Side-chain swaps in a nanobody against a Thiomonas PIN domain protein

The target is a PIN domain-containing protein from an unclassified Thiomonas.

Target sequence: MSEGWVLDSNVVLDWLVFNDASMHEPAARLRAGHARWLICPAMRVELEDVVTRPAFARRGDFGAALRALFDTRAQLLADPTTDARLRCRDVDDQVFVDLALQHRAALLLTRDRALLELAPQAAARGLRIARPDALAPIR

Starting nanobody, numbered sequentially rather than by an antibody scheme: QVQLVESGGGLVQVGGSLRLSCVVSGSSFNFYVAGWYRQAPGKRREMVADILTYRDPNYAGSVKGRFTISRDNAKKTSYLQMNNVKPEDTGVYYCRLERFGDYWGQGTQVTVSS

Structure prediction before any mutation:
């Protein structure tokens, strides 16, 4: 079974909306089925809200593309329990750590300093927290 | 938990320049839209500029080419650089951040005089 990955919302936006070069390698692995993108309803709701806000909608209609991406590349899990094992100082980002730890994800991709600060403690639990560009091209 | 404090407002001569700042506390890099809005007396609050994270700035037609929105992550500060100001730029300027909801500052007054 391929390893599970959690992506914070900015990383998904880099992938879907901005076509950011840092997501080239992670996205290729997800499209090839070498990793499973793990999501929950709370994360889905956040992304759906963001891409429909006027500032993002001016760039394009990403709602249908986002739903297609969820349907073809993501494994939808239940929202994680509220009993956090590692506490993130940014409460809005707690769901990403909780989902990753509760489902034994191998990787949490993020640019958020609050999540990256947890990297040593997450590593002790088998979870790598890293920026997308930390994935070297090794195909 | 997010608080926004605007500063840099005041009196400026027509054709002059002013730089507004919005210091953000309790924020992370996860806010998806940062913006500046203004309200002149007797008018509705209108968008002046917004930016998607650090890219794709967008401006109201009336300020395009004169104003620049930017952000400094190290200082947790959003900026509006106002150049070649006009009398119609007079008003209260508000910074705005968006994620799950809208966060607004209390506003800073800009008055353009001849």
């Amino acid at each position: 079974m391929s390893e599970g990955w959690v992506l914070d919302s900015n990383v998904v936006l880099d992938w879907l909306v901005f076509n950011d070069a840092s997501m080239h390698e992670p996205a290729a692995r997800l499209r090839a089925g070498h990793a499973r993108w793990l999501i929950c309803p709370a994360m889905r709701v956040e992304l759906e809200d963001v891409v429909t806000r006027p500032a993002f909608a001016r760039r394009g209609d990403f709602g249908a593309a986002l739903r297609a991406l969820f349907d073809t590349r993501a494994q939808l899990l239940a929202d994680p329990t509220t009993d956090a094992r590692l506490r993130c100082r940014d409460v809005d980002d707690q769901v990403f750590v909780d989902l990753a730890l509760q489902h034994r994800a191998a990787l949490l991709l993020t640019r958020d300093r609050a999540l990256l600060e947890l990297a040593p403690q997450a590593a002790a639990r088998g979870l790598r927290i890293a920026r997308p560009d930390a994935l070297a091209p090794i195909r | 938990q997010v608080q926004l404090v605007e500063s840099g407002g005041g009196l400026v001569q027509v054709g002059g320049s002013l730089r507004l700042s919005c210091v953000v506390s309790g924020s992370s890099f996860n806010f998806y839209v940062a913006g500046w809005y203004r309200q002149a007396p007797g008018k509705r609050r209108e968008m002046v500029a917004d930016i998607l994270t650090y890219r794709d700035p967008n401006y109201a037609g009336s300020v395009k080419g004169r104003f620049t929105i930017s952000r400094d992550n190290a200082k947790k500060t959003s900026y509006l650089q106002m150049n070649n100001v006009k009398p119609e730029d007079t008003g209260v300027y508000y910074c705005r951040l968006e994620r799950f909801g809208d966060y607004w500052g209390q506003g800073t007054q800009v008055t353009v005089s001849s």

All structures and outcomes here are computed predictions, not measurements, and real binding may differ.

The first mutant combines Y32→A, T53→D and D56→L. In CDR1, Y32 lies against the target's S9, N10, L13, V50 and F56 and hydrogen-bonds to its E46. In CDR2, T53 grazes target N10, and D56 forms a salt bridge with target R59. Predicted binding is far weaker than for the starting design, and no reliable pose emerges. Losing the tyrosine ring is a likely cause, though the broken salt bridge could also matter.

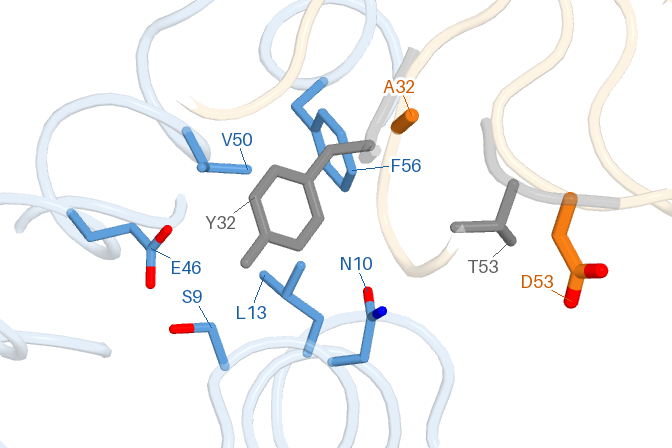
Y32→A and T53→D on the earlier pose near target N10, L13, E46 and F56, with old side chains gray, new ones orange and target residues blue. These views use one predicted model apiece and draw its polar contacts as dashes; the discussion ignores those that don't recur across predictions.

Again from the starting design come F29→S, N58→S and F100→R. F29 only brushes target D112, the binder's N58 rests on target R58, and F100 in CDR3 lies against target E46 and D92. The set is predicted to be beneficial and becomes the best design so far. R100 keeps that packing while adding a salt bridge to E46 and a hydrogen bond to the D92 backbone, and the binder's D50 gains a salt bridge to target R59. A cation probably suits two carboxylates better than a phenyl ring does, although this swap is not tested alone.

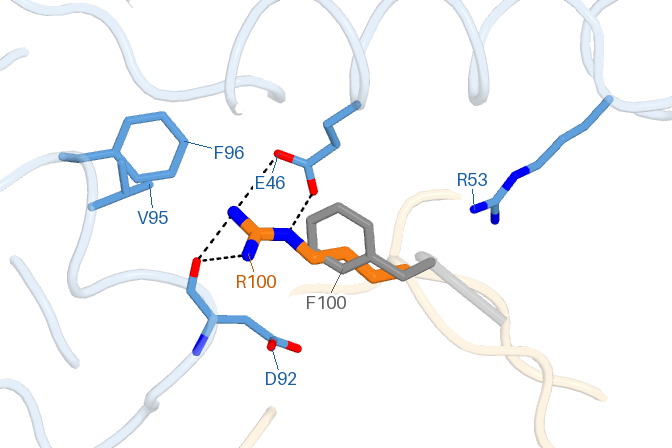
F100→R among target E46, R53, D92, V95 and F96.

Y32→E and R100→I replace the two binder side chains that hydrogen-bond or pair with target E46 while packing against it. The pair is predicted to be severely damaging, and the nanobody cannot be placed with confidence. Charge is a plausible reason, since an acid arrives near E46 just as a base leaves.

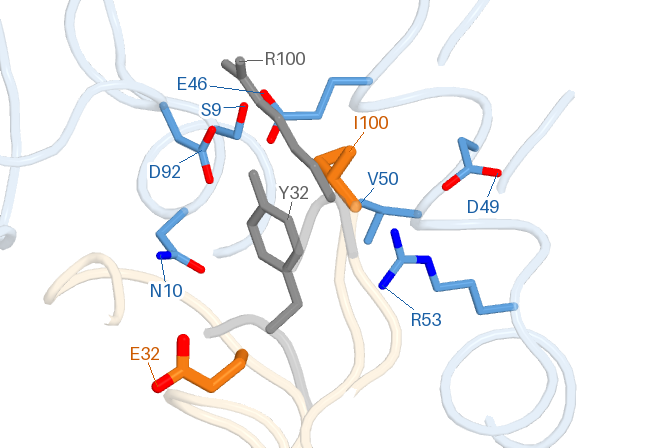
Y32→E and R100→I on the earlier pose, beside target N10, E46, V50 and D92.

Next are N30→P, T53→R and Y54→N. N30 in CDR1 hydrogen-bonds to target N10 and leans on D112, T53 skims target N10 and F18, and Y54 has no lasting contact. The swaps are predicted to be neutral and are not kept. The new arginine pairs with target D14 and the proline meets target R111, but the binder's Y32 loses its hydrogen bonds to target S9 and E46. Gains and losses may cancel.

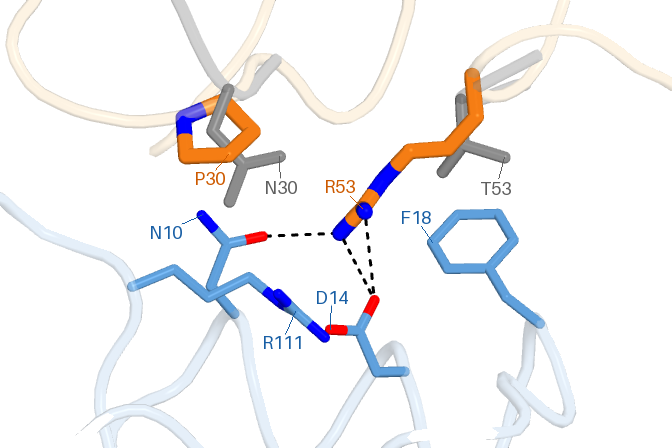
N30→P and T53→R, with the old binder laid onto the new pose, near target N10, D14, F18 and R111.

Another mutant carries N30→Y, Y32→S and L52→S. Besides the CDR1 contacts around target N10, this alters a CDR2 leucine seated against target F18, A55, F56 and R59. Predicted binding falls steeply, leaving no trustworthy pose. Two small serines probably cannot cover the nonpolar surface that tyrosine and leucine did, and the bulk at position 30 may add to the cost.

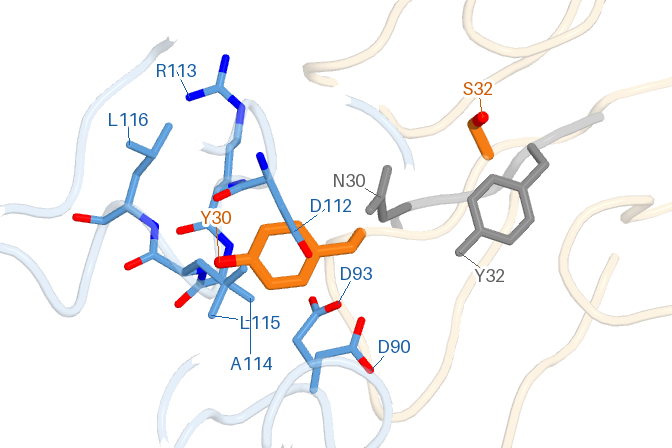
Y32→S and N30→Y on the earlier pose, with target D90, D93, D112 and R113.

T53→R is then made alone, replacing the threonine at the edge of target N10 and F18. It is predicted to be tolerated, without gain, and is left behind. The arginine lies along N10 and forms a salt bridge with target D14, while the binder's Y32 loses its hydrogen bond to target S9. The new ion pair may only repay the cost of stripping water from its charges.

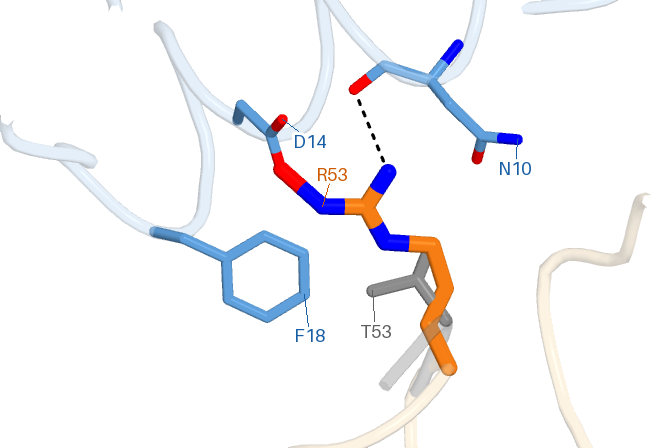
T53→R beside target N10, D14 and F18.

Y32→E returns with G101→S, changing both the tyrosine bonded to target S9 and E46 and a CDR3 glycine that grazes target R53. The combination is predicted to be strongly deleterious. E32 retains only a glancing contact with target N10, and S101 holds nothing steadily. Glutamate presumably fits poorly because it lacks the ring's flat surface and is repelled by E46.

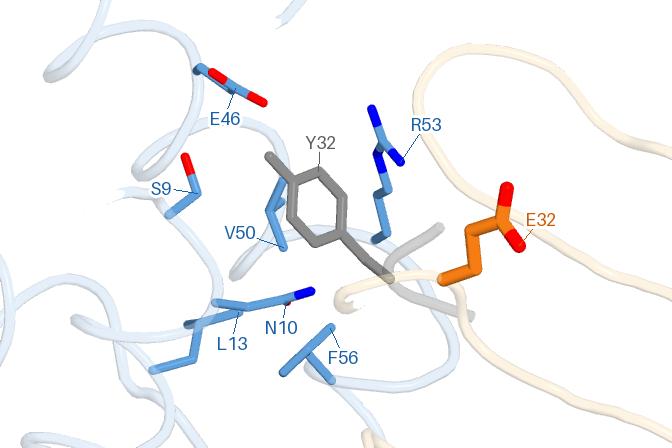
Y32→E with target S9, N10, L13, E46, V50 and F56.

In the mutant with S28→H, L52→T and P57→G, the outgoing serine hydrogen-bonds to target D90, the leucine covers target F18, A55, F56 and R59, and the proline just reaches R59. Predicted binding is weaker. H28 loses the hydrogen bond, T52 keeps the nonpolar neighbors but not R59, and the binder's D50 loses its salt bridge to that arginine. A smaller side chain and a more flexible backbone may loosen CDR2, but the swaps cannot be separated.

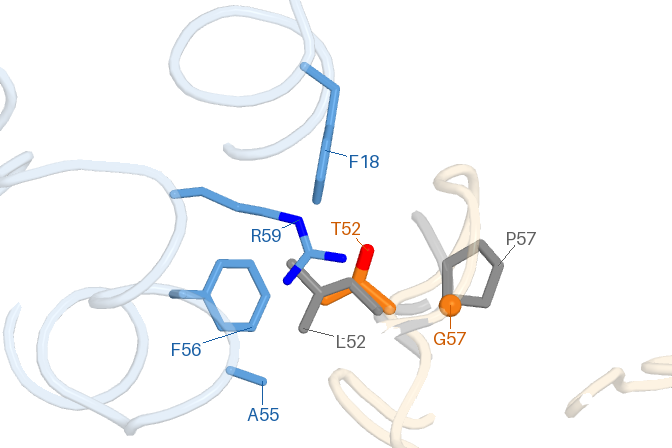
L52→T and P57→G near target F18, A55, F56 and R59.

On its own, G101→S replaces the glycine that lightly touches target R53. Predicted binding is essentially unchanged, so the glycine stays. The serine finds no steady partner, and the binder's E98 stops packing against R53. This suggests that Y32→E caused the large loss when the two were combined.

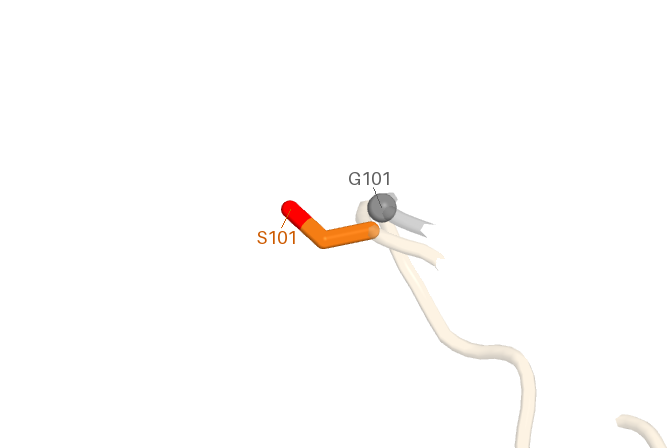
G101→S, with no target residue near enough to draw.

T53→L and Y54→N change neighboring CDR2 residues, the first skimming target N10 and F18 and the second without a regular partner. The pair is predicted to be advantageous and gives the best design so far. L53 settles against target L13, D14 and F18, whereas N54 remains unengaged, and the binder's R99 gives up a salt bridge to target E46. Added nonpolar packing by leucine is the likeliest explanation, though a contribution from N54 is not excluded.

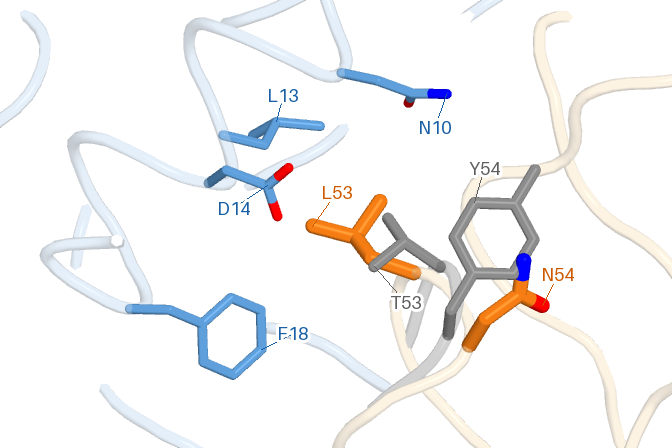
T53→L and Y54→N beside target N10, L13, D14 and F18.

On that background, S58→R replaces a CDR2 serine that scarcely reaches target R59. The swap is predicted to be deleterious. The binder's new arginine presses against the target's own R58, so repulsion probably outweighs the extra contact.

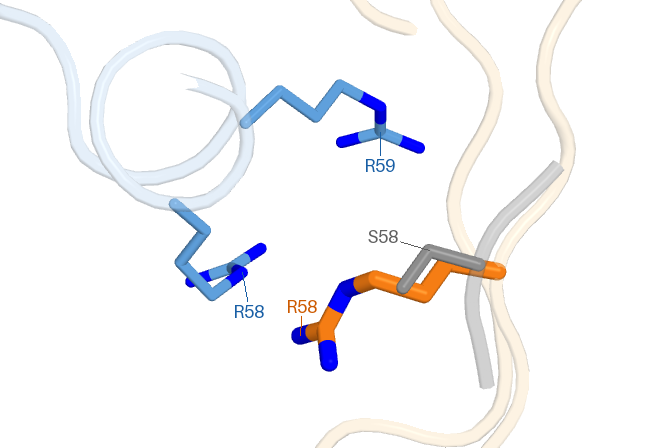
S58→R in the binder, facing target R58 and R59.

G101→S is tried again, now in a design where the glycine has no persistent target contact. This time predicted binding is stronger, and the mutant becomes the best design so far. The serine still has no partner. Elsewhere the binder's L53 gains target F56 and its R99 pairs with target D112, while its L52 leaves target F18. An indirect shift in the loops is possible, but the contacts do not explain why the background matters.

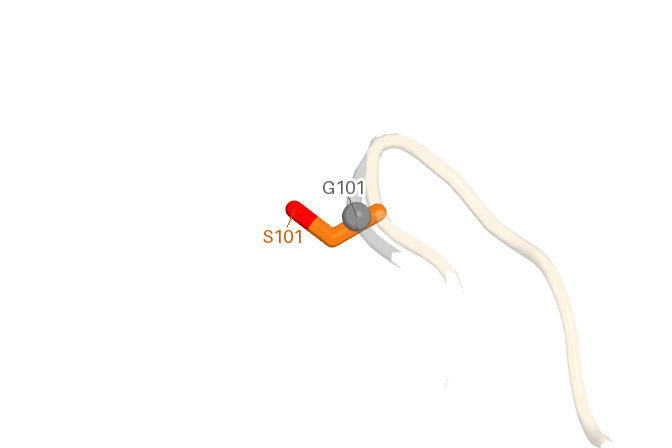
G101→S, with no target residue within drawing range.

N30→P alone removes an asparagine that by now only brushes target N10, R111 and D112. Predicted binding weakens. The proline rests on D112 and the binder's L52 regains target F18, but its L53 loses target F56. Proline's rigid backbone may nudge the nanobody out of register, although the contacts give no clear answer.

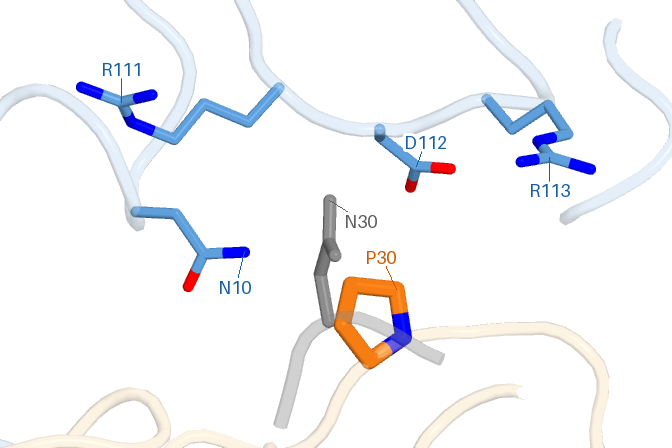
N30→P near target N10, R111, D112 and R113.

N30→P is also combined with L53→R and D102→S. N30 is only lightly engaged, L53 sits against target L13, V17, F18 and F56, and D102 in CDR3 has no stable contact. The trio is predicted to be damaging. Of the leucine's partners the new arginine keeps only F18, and it pairs with target D14 while approaching the like charge of target R111. The binder's R55 loses its salt bridges to target D14 and D20, and its Y32 loses the bond to target E46. Arginine seems able to match threonine here but not leucine, though the proline could account for the loss by itself.

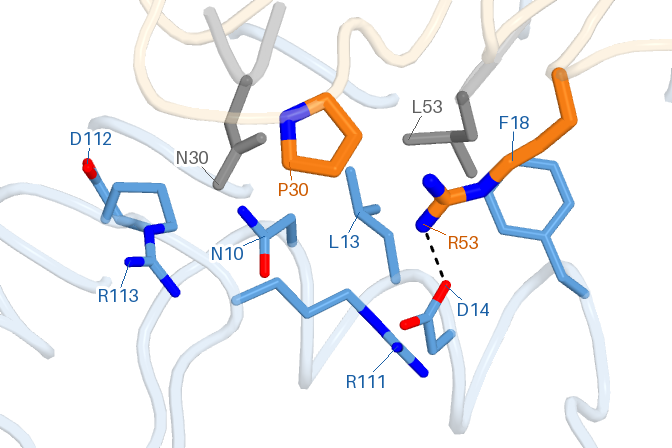
L53→R and N30→P with target L13, D14, F18, R111 and D112.

V33→F, I51→T and P57→I alter a CDR1 valine tucked against target A55 and F56 and two CDR2 residues at the fringe of target R59. Predicted binding is much weaker. F33 keeps only A55, and the binder's D50, L52 and D56 each lose an interaction with R59. The ring may be too large for the space, or the other swaps may reshape CDR2.

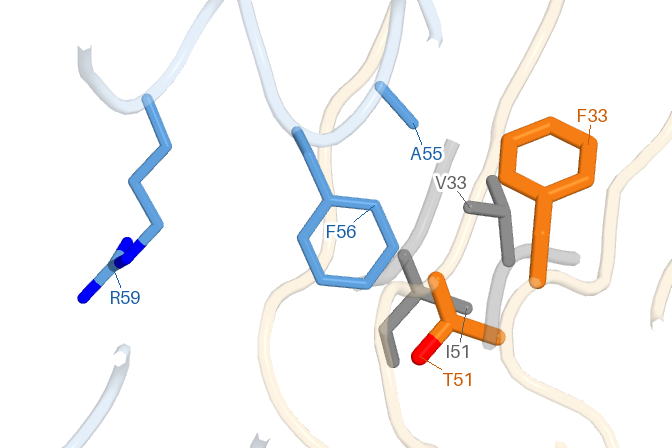
V33→F and I51→T near target A55, F56 and R59.

The best design overall carries F29→S, T53→L, Y54→N, N58→S, F100→R and G101→S. Its predicted binding is far stronger than the starting design's, and its interface is modelled with confidence.

Final sequence: QVQLVESGGGLVQVGGSLRLSCVVSGSSSNFYVAGWYRQAPGKRREMVADILLNRDPSYAGSVKGRFTISRDNAKKTSYLQMNNVKPEDTGVYYCRLERRSDYWGQGTQVTVSS

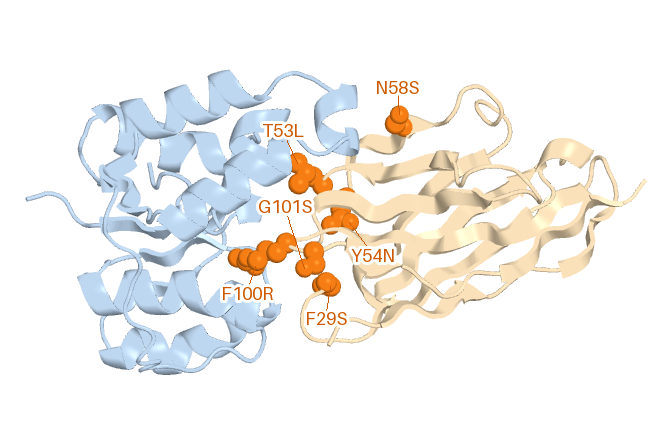
The final complex, with the target pale blue, the binder pale orange and side chains that differ from the start as orange spheres.

The predictions favor a binder with a nonpolar center flanked by matched charges. At the center, tyrosine at position 32 covers target S9, N10, L13, V50 and F56 and hydrogen-bonds to E46. A compact V33 and leucine at 52 meet target A55 and F56, while leucine at 53 covers target L13, V17, F18 and F56. Around them, the binder's acids face target arginines: D50 takes R58 and R59, D56 takes R59, and E98 takes R53. The binder's arginines face target acids: R55 takes D14 and D20, R99 takes D90, D93 and D112, and R100 takes E46 and D92. Serine at 101 is favored only once L53 and N54 are present, apparently indirectly.

Above all, the predictions favor keeping Y32, since every mutant lacking it fares far worse. They also argue against arginine at binder position 58 and, in the final background, proline at 30. Less certainly, because those swaps come in groups, they disfavor enlarging V33, shrinking L52 or disturbing I51 and P57 beside the target's R59.